Side-chain changes in a minibinder against a universal stress protein

The starting design is a 68-residue minibinder with no reliably modelled position on its target, a universal stress protein from Dactylosporangium. Nothing here was measured: all structures and all effects on binding are computed.

Target sequence: MPVAVVRGRPDPSIGPVVAGVDGSASGDTALGVAFEAARARGRVLVAVRAYPEEGGDETVERAALEESLATWRTKYPDVPVAPQVAAGRPAAVLVDASRTATLLVVGSRGHGGFAGLLLGSVGQQLMHHADCPVIIAH

Starting binder sequence: MEVYRLDDDGRLLDADGRPVPDDELARYIARLIREVRDFRAVAAFRRIDDRTTLKAYFRGDEIIVEII

The predicted pose of the binder on its target:
Amino acid sequence: MPVAVVRGRPDPSIGPVVAGVDGSASGDTALGVAFEAARARGRVLVAVRAYPEEGGDETVERAALEESLATWRTKYPDVPVAPQVAAGRPAAVLVDASRTATLLVVGSRGHGGFAGLLLGSVGQQLMHHADCPVIIAH
Amino acid sequence: MEVYRLDDDGRLLDADGRPVPDDELARYIARLIREVRDFRAVAAFRRIDDRTTLKAYFRGDEIIVEII
Repeated sequence: MPVAVVRGRPDPSIGPVVAGVDGSASGDTALGVAFEAARARGRVLVAVRAYPEEGGDETVERAALEESLATWRTKYPDVPVAPQVAAGRPAAVLVDASRTATLLVVGSRGHGGFAGLLLGSVGQQLMHHADCPVIIAH
Repeated sequence: MEVYRLDDDGRLLDADGRPVPDDELARYIARLIREVRDFRAVAAFRRIDDRTTLKAYFRGDEIIVEII
């Protein structure tokens, strides 16, 4: 191992690309960016969909995630994809995923985005807490 | 607020257009500029320590990096 260790958090060069997938238009754009980034880096894409611990149905959420992935898989057949659903708040789930990711990609806003908002609450929490680079897509 | 740019050859330039030494921070900055450029991102962020986050985004046709 090299002795000259990076001060602060090292640039994570070996983890997957992680995408936050929430079914919104900006989330779908983010998913496309994540596919291209994973292809360009030769990495696995981990597509993460968070759902509420109460009232959530893992099977329903996994089906929604697979629906979001379907078209992108045909455009990027060589990108390995690991779909994941996780019970929890989206920001917390994604902050945790960032600890092993080389790159995290999320949409600029979630469901019901408000015109004039540039960065949703998930993006703001990732800006402050993520352990890898974060791309905000529109 | 620090302002940086990437030239056509991929070399990092400071606000005065001077080459930035190729150190670890310069590599983080250059990576963020490439991410914004390649994917037309609204913004890209990289937290580099407990007090410092890099933000890259388009301002007009230029990609700007700020330390926040």

Each variant is made from the running best, initially the starting design, and is compared with it. Changes are carried forward only when predicted affinity rises.

1. I64V raises predicted affinity. The change removes a methylene group from a side chain in the binder's fifth strand. Val64 makes no lasting contact with the target, and the uncertain starting pose allows no comparison, so contacts do not explain the gain. This variant becomes the running best.

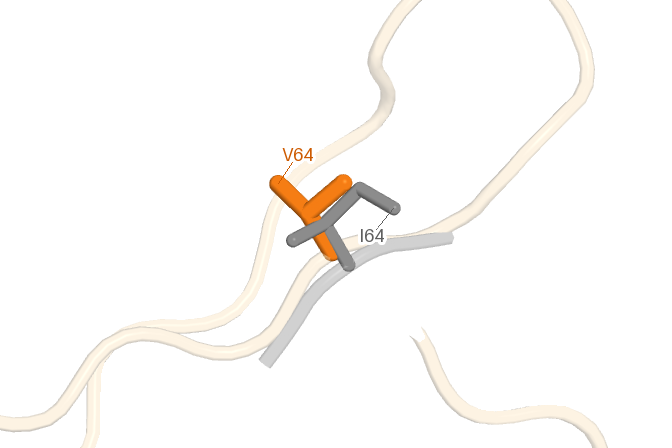
The I64V site, with no target residue near enough to draw; close-ups show the old side chain in gray, the new one in orange and target residues in blue. Each close-up shows one of several predicted models, with close polar atoms joined by dashes; the text follows the consensus of the predictions, so the two can differ.

2. With R40Q, predicted affinity holds about level. In this binder loop, arginine and glutamine both form a backbone hydrogen bond to target His138. A main-chain bond needs no particular side chain, which may explain the tolerance. Arg40 stays.

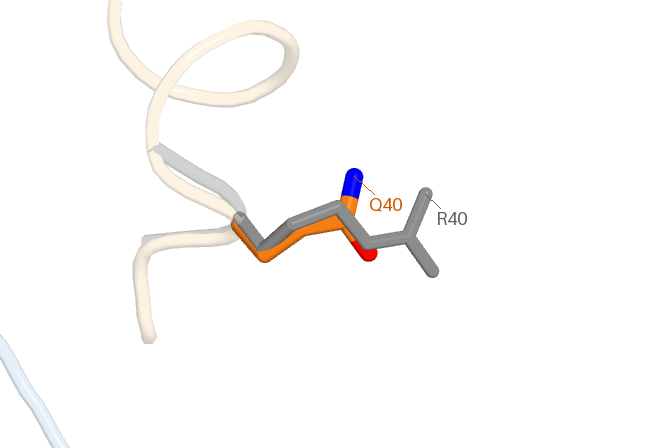
The R40Q site, with no target residue near enough to draw.

3. A41P brings a large rise in predicted affinity. Binder Ala41, in the same loop, only grazes target Ile135, Ile136 and His138, whereas proline rests against Ile135. Elsewhere, binder Tyr28 stops packing against target Asp11. The proline ring adds nonpolar surface and restricts the backbone, so it may both cover Ile135 and hold the loop in a suitable shape. Pro41 joins Val64 in the running best.

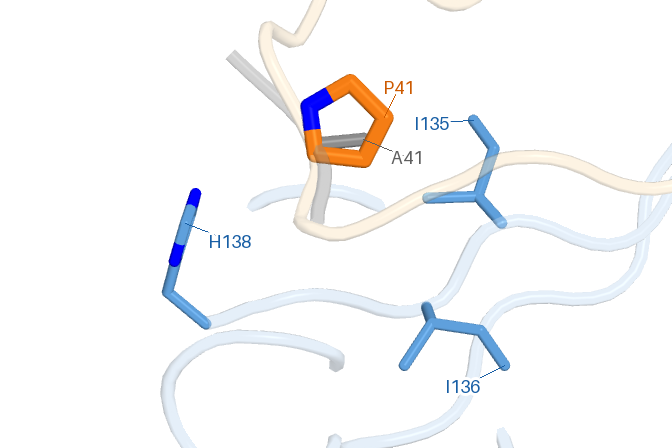
A41P beside target Ile135, Ile136 and His138.

4. Predicted affinity falls with E35D/R46Y. In the binder's first helix, the shorter Asp35 keeps the salt bridge to target Arg41 and the contact with Ile135 but no longer reaches Leu103. In the third strand, binder Tyr46 still lies against target Cys132 and Pro133 but lacks arginine's hydrogen bond to the Arg9 backbone. Binder Arg31 also loses its salt bridge to target Asp11, while binder Arg47 gains contact with target His129. Either change could be responsible, and neither is kept.

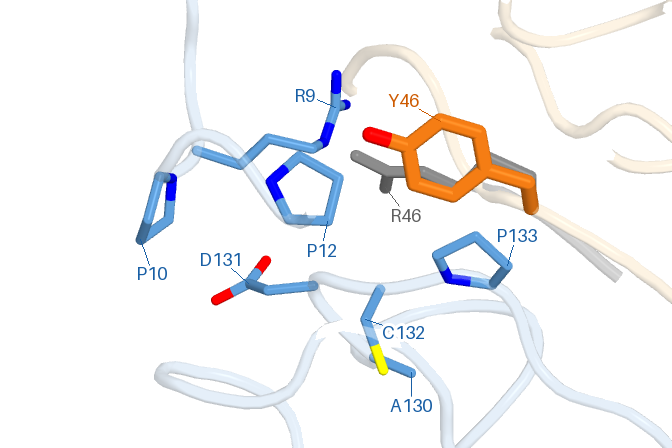
R46Y with target residues including Arg9, Cys132 and Pro133.

5. R46Y alone leaves predicted affinity about the same. The hydrogen bond to target Arg9 again disappears, but the aromatic ring now meets target Pro12 as well as Cys132 and Pro133, and binder Arg47 touches target His129. The added packing may offset the lost bond. This points to E35D, alone or in combination, as the source of the previous fall. Arg46 is retained.

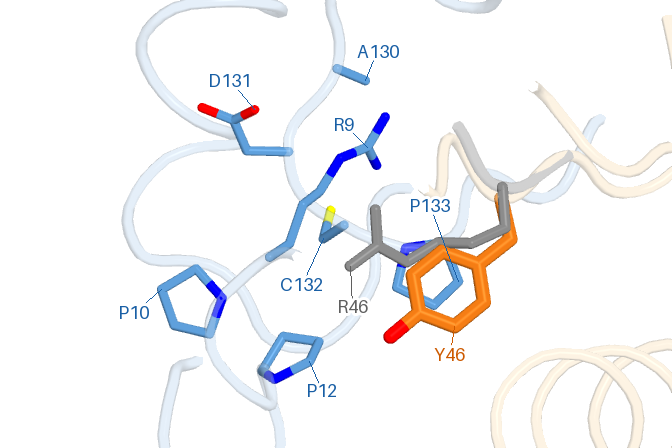
R46Y among target residues including Arg9, Pro12, Cys132 and Pro133.

6. A43E lowers predicted affinity sharply. Ala43, in the binder's third strand, pairs backbone to backbone with target Ile136. Glutamate keeps that pairing and adds a hydrogen bond and packing with target His138, while binder Val42 gains contact with target Ile135 and Ala137. However, binder Phe39 and Pro41 both leave Ile135, and binder Arg40 loses its bond to His138. Accommodating the larger, charged side chain appears to disturb the neighboring loop, and the change is dropped.

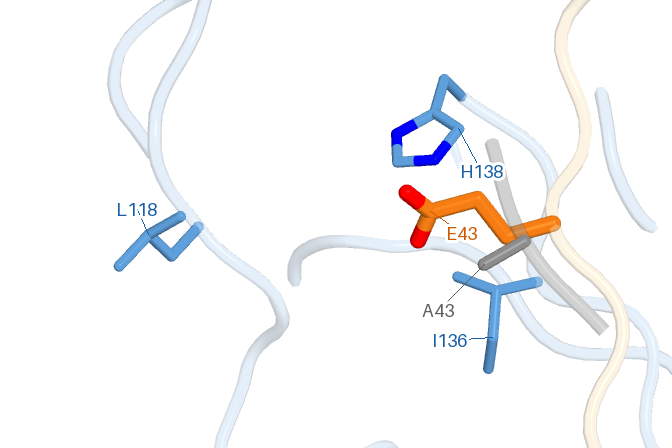
A43E with target Leu118, Ile136 and His138.

7. R46Y/V65A has little effect on predicted affinity. Binder Tyr46 again trades the bond to target Arg9 for contact with Pro12, and position 65, in the fifth strand, has no stable target contact as valine or alanine. Binder Arg47 gains target His129, binder Arg31 loses its bridge to target Asp11, and binder Glu35 lifts off target Leu103 and Ile135. Similar losses accompany the fall in variant 4, so they seem insufficient to explain it. The running best is unchanged.

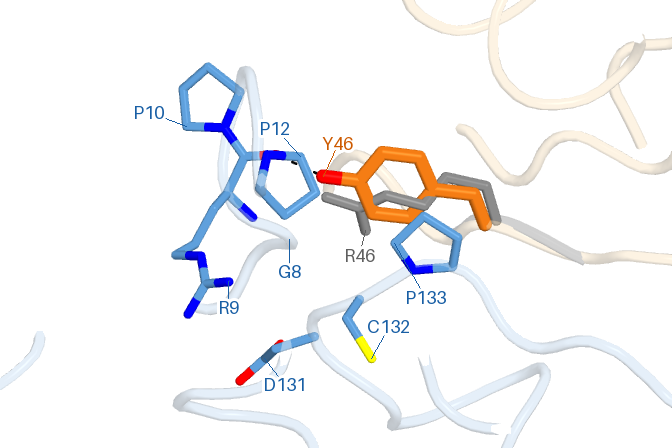
R46Y near target Gly8, Arg9, Pro10, Pro12 and Asp131 to Pro133.

8. Predicted affinity rises with Y28R/V65A. In the binder's first helix, Tyr28 hydrogen-bonds to the backbone of target Arg9. Arginine bonds to the backbones of Arg7, Gly8 and Arg9 and lies against Val6, its guanidinium group being well suited to a loop's exposed carbonyls. Binder Glu24 gains contact with target Pro10 and a bond to the Asp11 backbone. The salt bridge to target Asp131 passes from binder Arg47 to Arg46, and Arg47 releases the backbone of target Ala130. The contacts suggest a role for Arg28, though this variant does not separate the two changes. Both enter the running best.

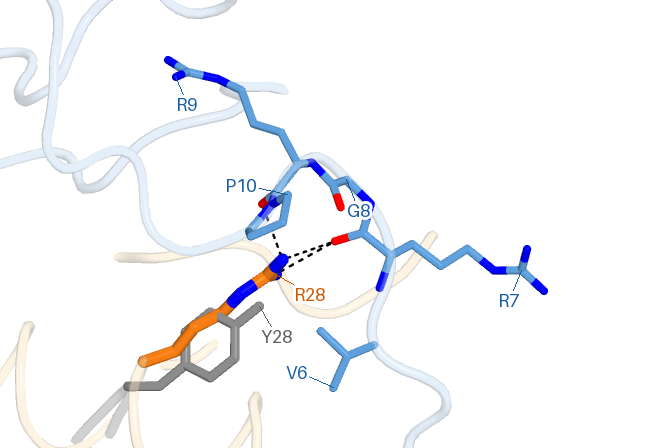
Y28R alongside target Val6, Arg7, Gly8, Arg9 and Pro10.

9. R31I causes a steep fall in predicted affinity. From the first helix, binder Arg31 forms a salt bridge with target Asp11, hydrogen-bonds to the backbone and side chain of Thr102 and leans on Pro133, despite the like charge of target Arg41 nearby. The short, nonpolar isoleucine keeps none of these contacts. The binder shifts, and its Glu24 loses target Val6, Pro10 and Asp11, although its Arg47 regains Ala130 and Asp131. Arg31 probably anchors the helix, and it stays.

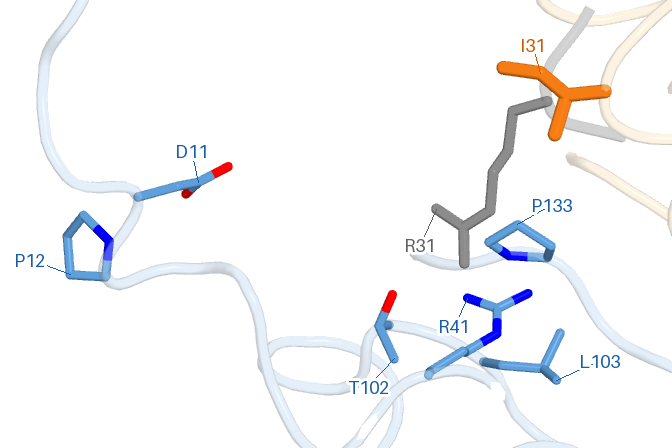
R31I with target Asp11, Pro12, Arg41, Thr102, Leu103 and Pro133.

10. With L25K, predicted affinity falls far below the running best. Binder Leu25, in the first helix, only brushes target Val6, and lysine finds no steady partner. Binder Glu24 loses target Pro10, while binder Arg47 leaves target His129 and takes over the Asp131 bridge from binder Arg46. The direct contacts do not explain so large a fall; leucine may help seat the helix within the binder's own fold. The change is discarded.

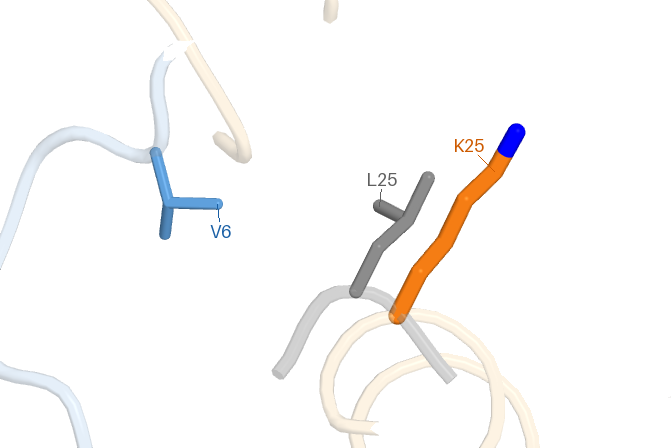
L25K near target Val6.

11. D49G leaves predicted affinity essentially where it was. Asp49, in the binder's third strand, rests against target Arg7, which glycine hardly reaches. Binder Arg47 regains target Ala130 and replaces binder Arg46 at Asp131, and binder Glu24 leaves target Val6. The aspartate's packing seems to contribute little, but removing it brings no gain, so it remains.

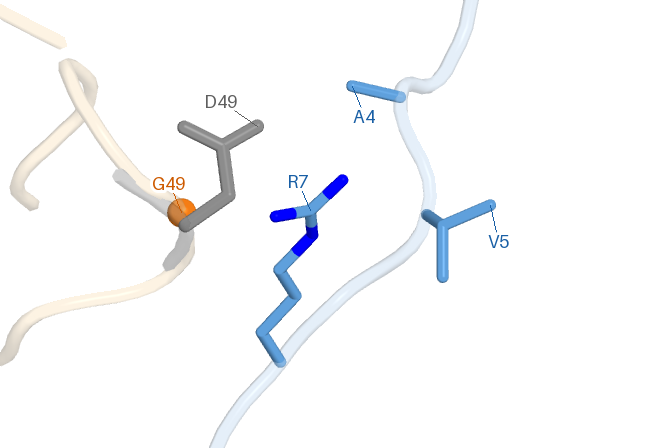
D49G with target Ala4, Val5 and Arg7.

12. R31E lowers predicted affinity. Glutamate keeps none of binder Arg31's contacts with target Asp11, Thr102 and Pro133. As with isoleucine, the pose moves, binder Glu24 lets go of the target and binder Arg47 bridges to target Asp131. Both results suggest that arginine's combined contacts position the helix, though they do not show why reversing the charge costs less than isoleucine does. Arg31 is kept.

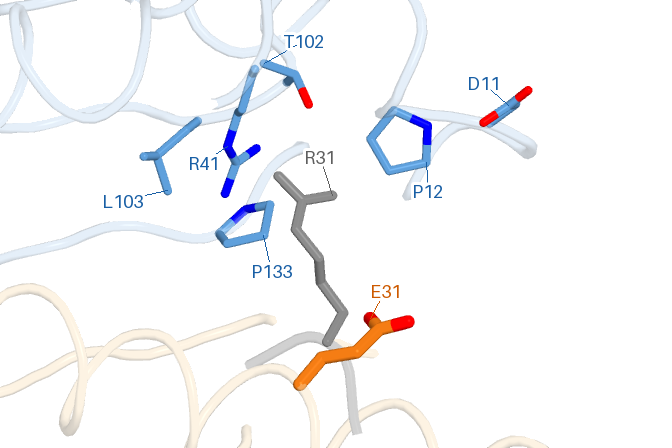
R31E with target Asp11, Pro12, Arg41, Thr102, Leu103 and Pro133.

13. Predicted affinity scarcely moves with R28N/F39M. Binder Asn28 gives up arginine's contacts with target Val6 to Arg9 and only skims Pro10. Further along the helix, binder Phe39 lies against target Val33, Glu36, Ala37, Arg41 and Ile135, whereas methionine covers Val33, Leu103 and Ile135. Binder Glu24 and Glu35 also shed contacts. Flexible, nonpolar methionine may compensate, or asparagine may be tolerated; the contacts do not explain the level result. Neither change is adopted.

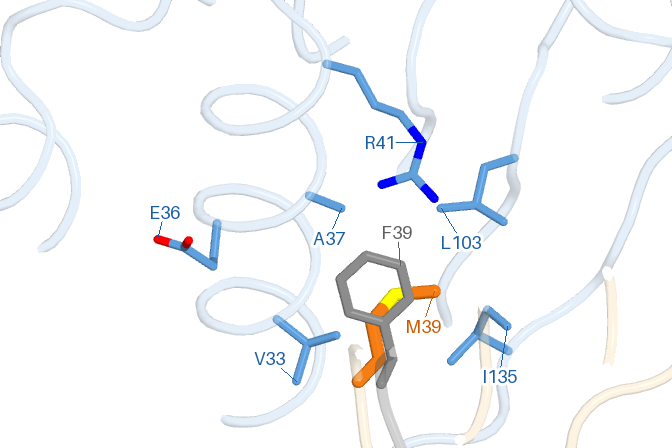
F39M with target Val33, Glu36, Ala37, Arg41, Leu103 and Ile135.

14. P41A, a return to the starting residue, makes predicted affinity fall sharply. Packing against target Ile135 gives way to glancing contact with Ile135, Ile136 and His138. Distant contacts rearrange too: binder Glu24 loses target Pro10 and Asp11, binder Arg28 leaves target Val6, and binder Arg28 and Arg46 engage Asp11. This mirrors variant 3 and suggests that proline helps organize the interface beyond its own loop. Pro41 stays.

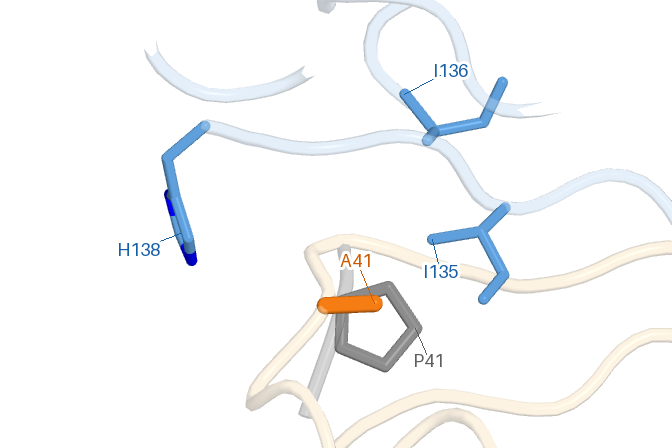
P41A beside target Ile135, Ile136 and His138.

15. E2R makes no appreciable difference to predicted affinity. Glu2, near the binder's amino terminus, has only marginal contact with target Met1, and arginine has no persistent contact. Charge appears to matter little at this peripheral site, and the running best stands.

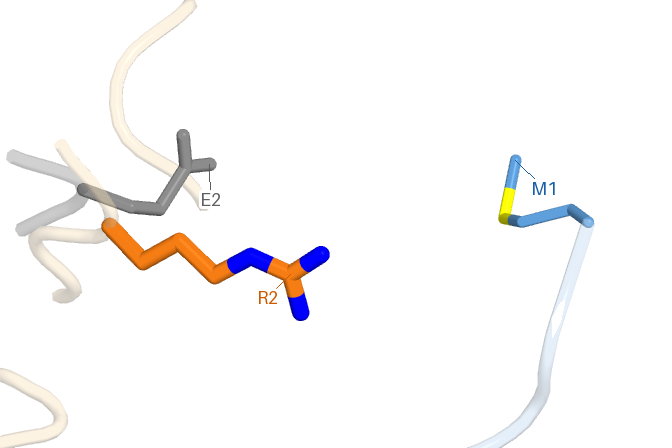
E2R near target Met1.

16. With R28T, predicted affinity falls. Threonine only grazes target Val6 and makes none of arginine's bonds to the backbone of Arg7 to Arg9. Binder Glu24 loses target Pro10 and Asp11, while binder Arg47 returns to target Ala130 and Asp131. Threonine is probably too short to span the gap, and its branched side chain is less suited to a helix. This single change supports a contribution from Arg28, which is retained.

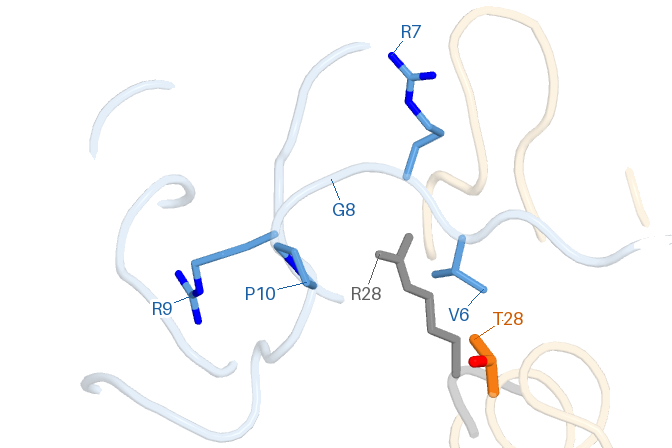
R28T alongside target Val6, Arg7, Gly8, Arg9 and Pro10.

17. R28E produces a large fall in predicted affinity. The contacts with target Val6 to Arg9 vanish, and glutamate forms no stable ones of its own. Binder Glu24 and Arg47 respond as they do to threonine, and binder Arg31 loses its bridge to target Asp11. A carboxylate cannot donate hydrogen bonds to backbone carbonyls and may be repelled by them and by Asp11, which could explain the heavier cost. The variant is set aside.

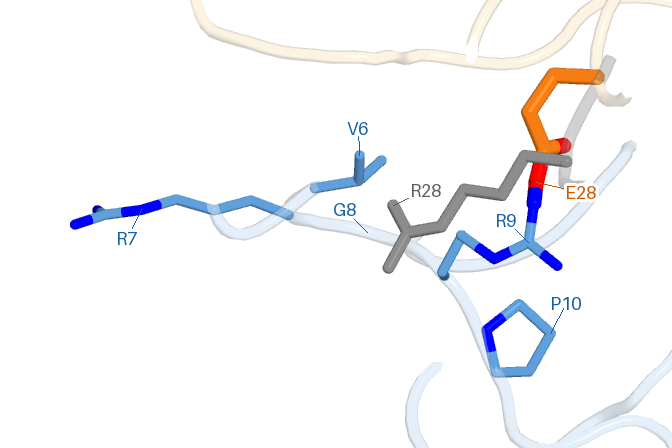
R28E alongside target Val6, Arg7, Gly8, Arg9 and Pro10.

18. Predicted affinity falls steeply with R28Q/F45M. Binder Gln28 loses the hold on target Val6 to Arg9 and merely brushes Pro10 and Asp11. In the third strand, binder Met45 keeps phenylalanine's backbone pairing with target Val134 and its packing against Met127 and Ile136, but misses Leu119. Binder Glu24 leaves target Pro10, and binder Arg46 and Arg47 rearrange around target Asp131. Lost hydrogen bonds, reduced nonpolar coverage or both may be responsible. Neither change is kept.

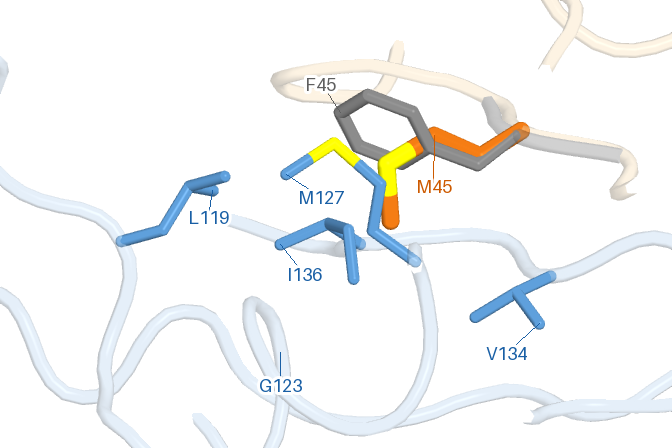
F45M with target Leu119, Gly123, Met127, Val134 and Ile136.

19. I29K/R47D greatly lowers predicted affinity. Beforehand, binder Ile29 in the first helix has no steady target contact, and binder Arg47 in the third strand lies against target His128 and His129. The variant cannot be placed reliably, so its contacts are unknown. Lysine might disrupt the binder's fold, and aspartate might repel target Asp131, but the effects cannot be separated. Both changes are dropped.

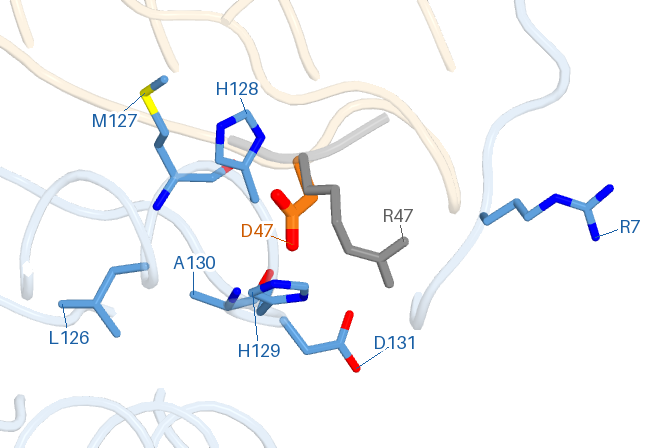
R47D, with the variant laid onto the earlier design's pose, near target Arg7 and Leu126 to Asp131.

The best design overall is variant 8, which carries Y28R/A41P/I64V/V65A. Its predicted affinity is far above that of the starting design, and its interface is modelled with confidence.

Final binder sequence: MEVYRLDDDGRLLDADGRPVPDDELARRIARLIREVRDFRPVAAFRRIDDRTTLKAYFRGDEIVAEII

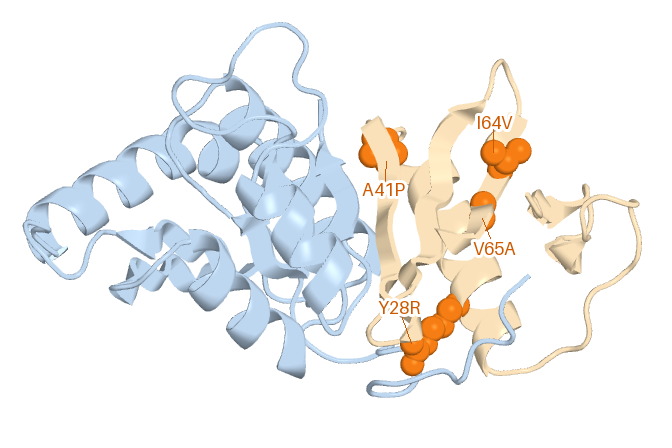
The final complex, with the target in pale blue, the binder in pale orange and the side chains that differ from the start as orange spheres.

The predictions favor a binder that pairs a strand with the target's Val134 to Ile136 and covers the nonpolar surface around it. Binder Val42, Ala43 and Phe45 supply the backbone hydrogen bonds, and binder Ile48 adds a pairing with target Arg7. Proline is strongly preferred to alanine at binder position 41, over target Ile135, as is alanine to glutamate at 43. Large nonpolar side chains fill the flanks, with binder Phe39 against target Val33 and Ile135 and binder Phe45 against Leu119, Met127 and Ile136, although neither is changed in isolation.

On the binder's helix, the predictions favor long polar side chains: Arg28 for the backbone of target Arg7 to Arg9, Arg31 for target Asp11 and Thr102, and probably glutamate over aspartate at 35, opposite target Arg41. Binder Leu25 is worth keeping despite its slight contact, whereas E2R, R40Q, R46Y and D49G are each tolerated. The changes to avoid are glutamate at 28, 31 or 43, threonine at 28, isoleucine at 31, lysine at 25, alanine at 41, and the pairs R28Q/F45M and I29K/R47D, all of which lower predicted affinity.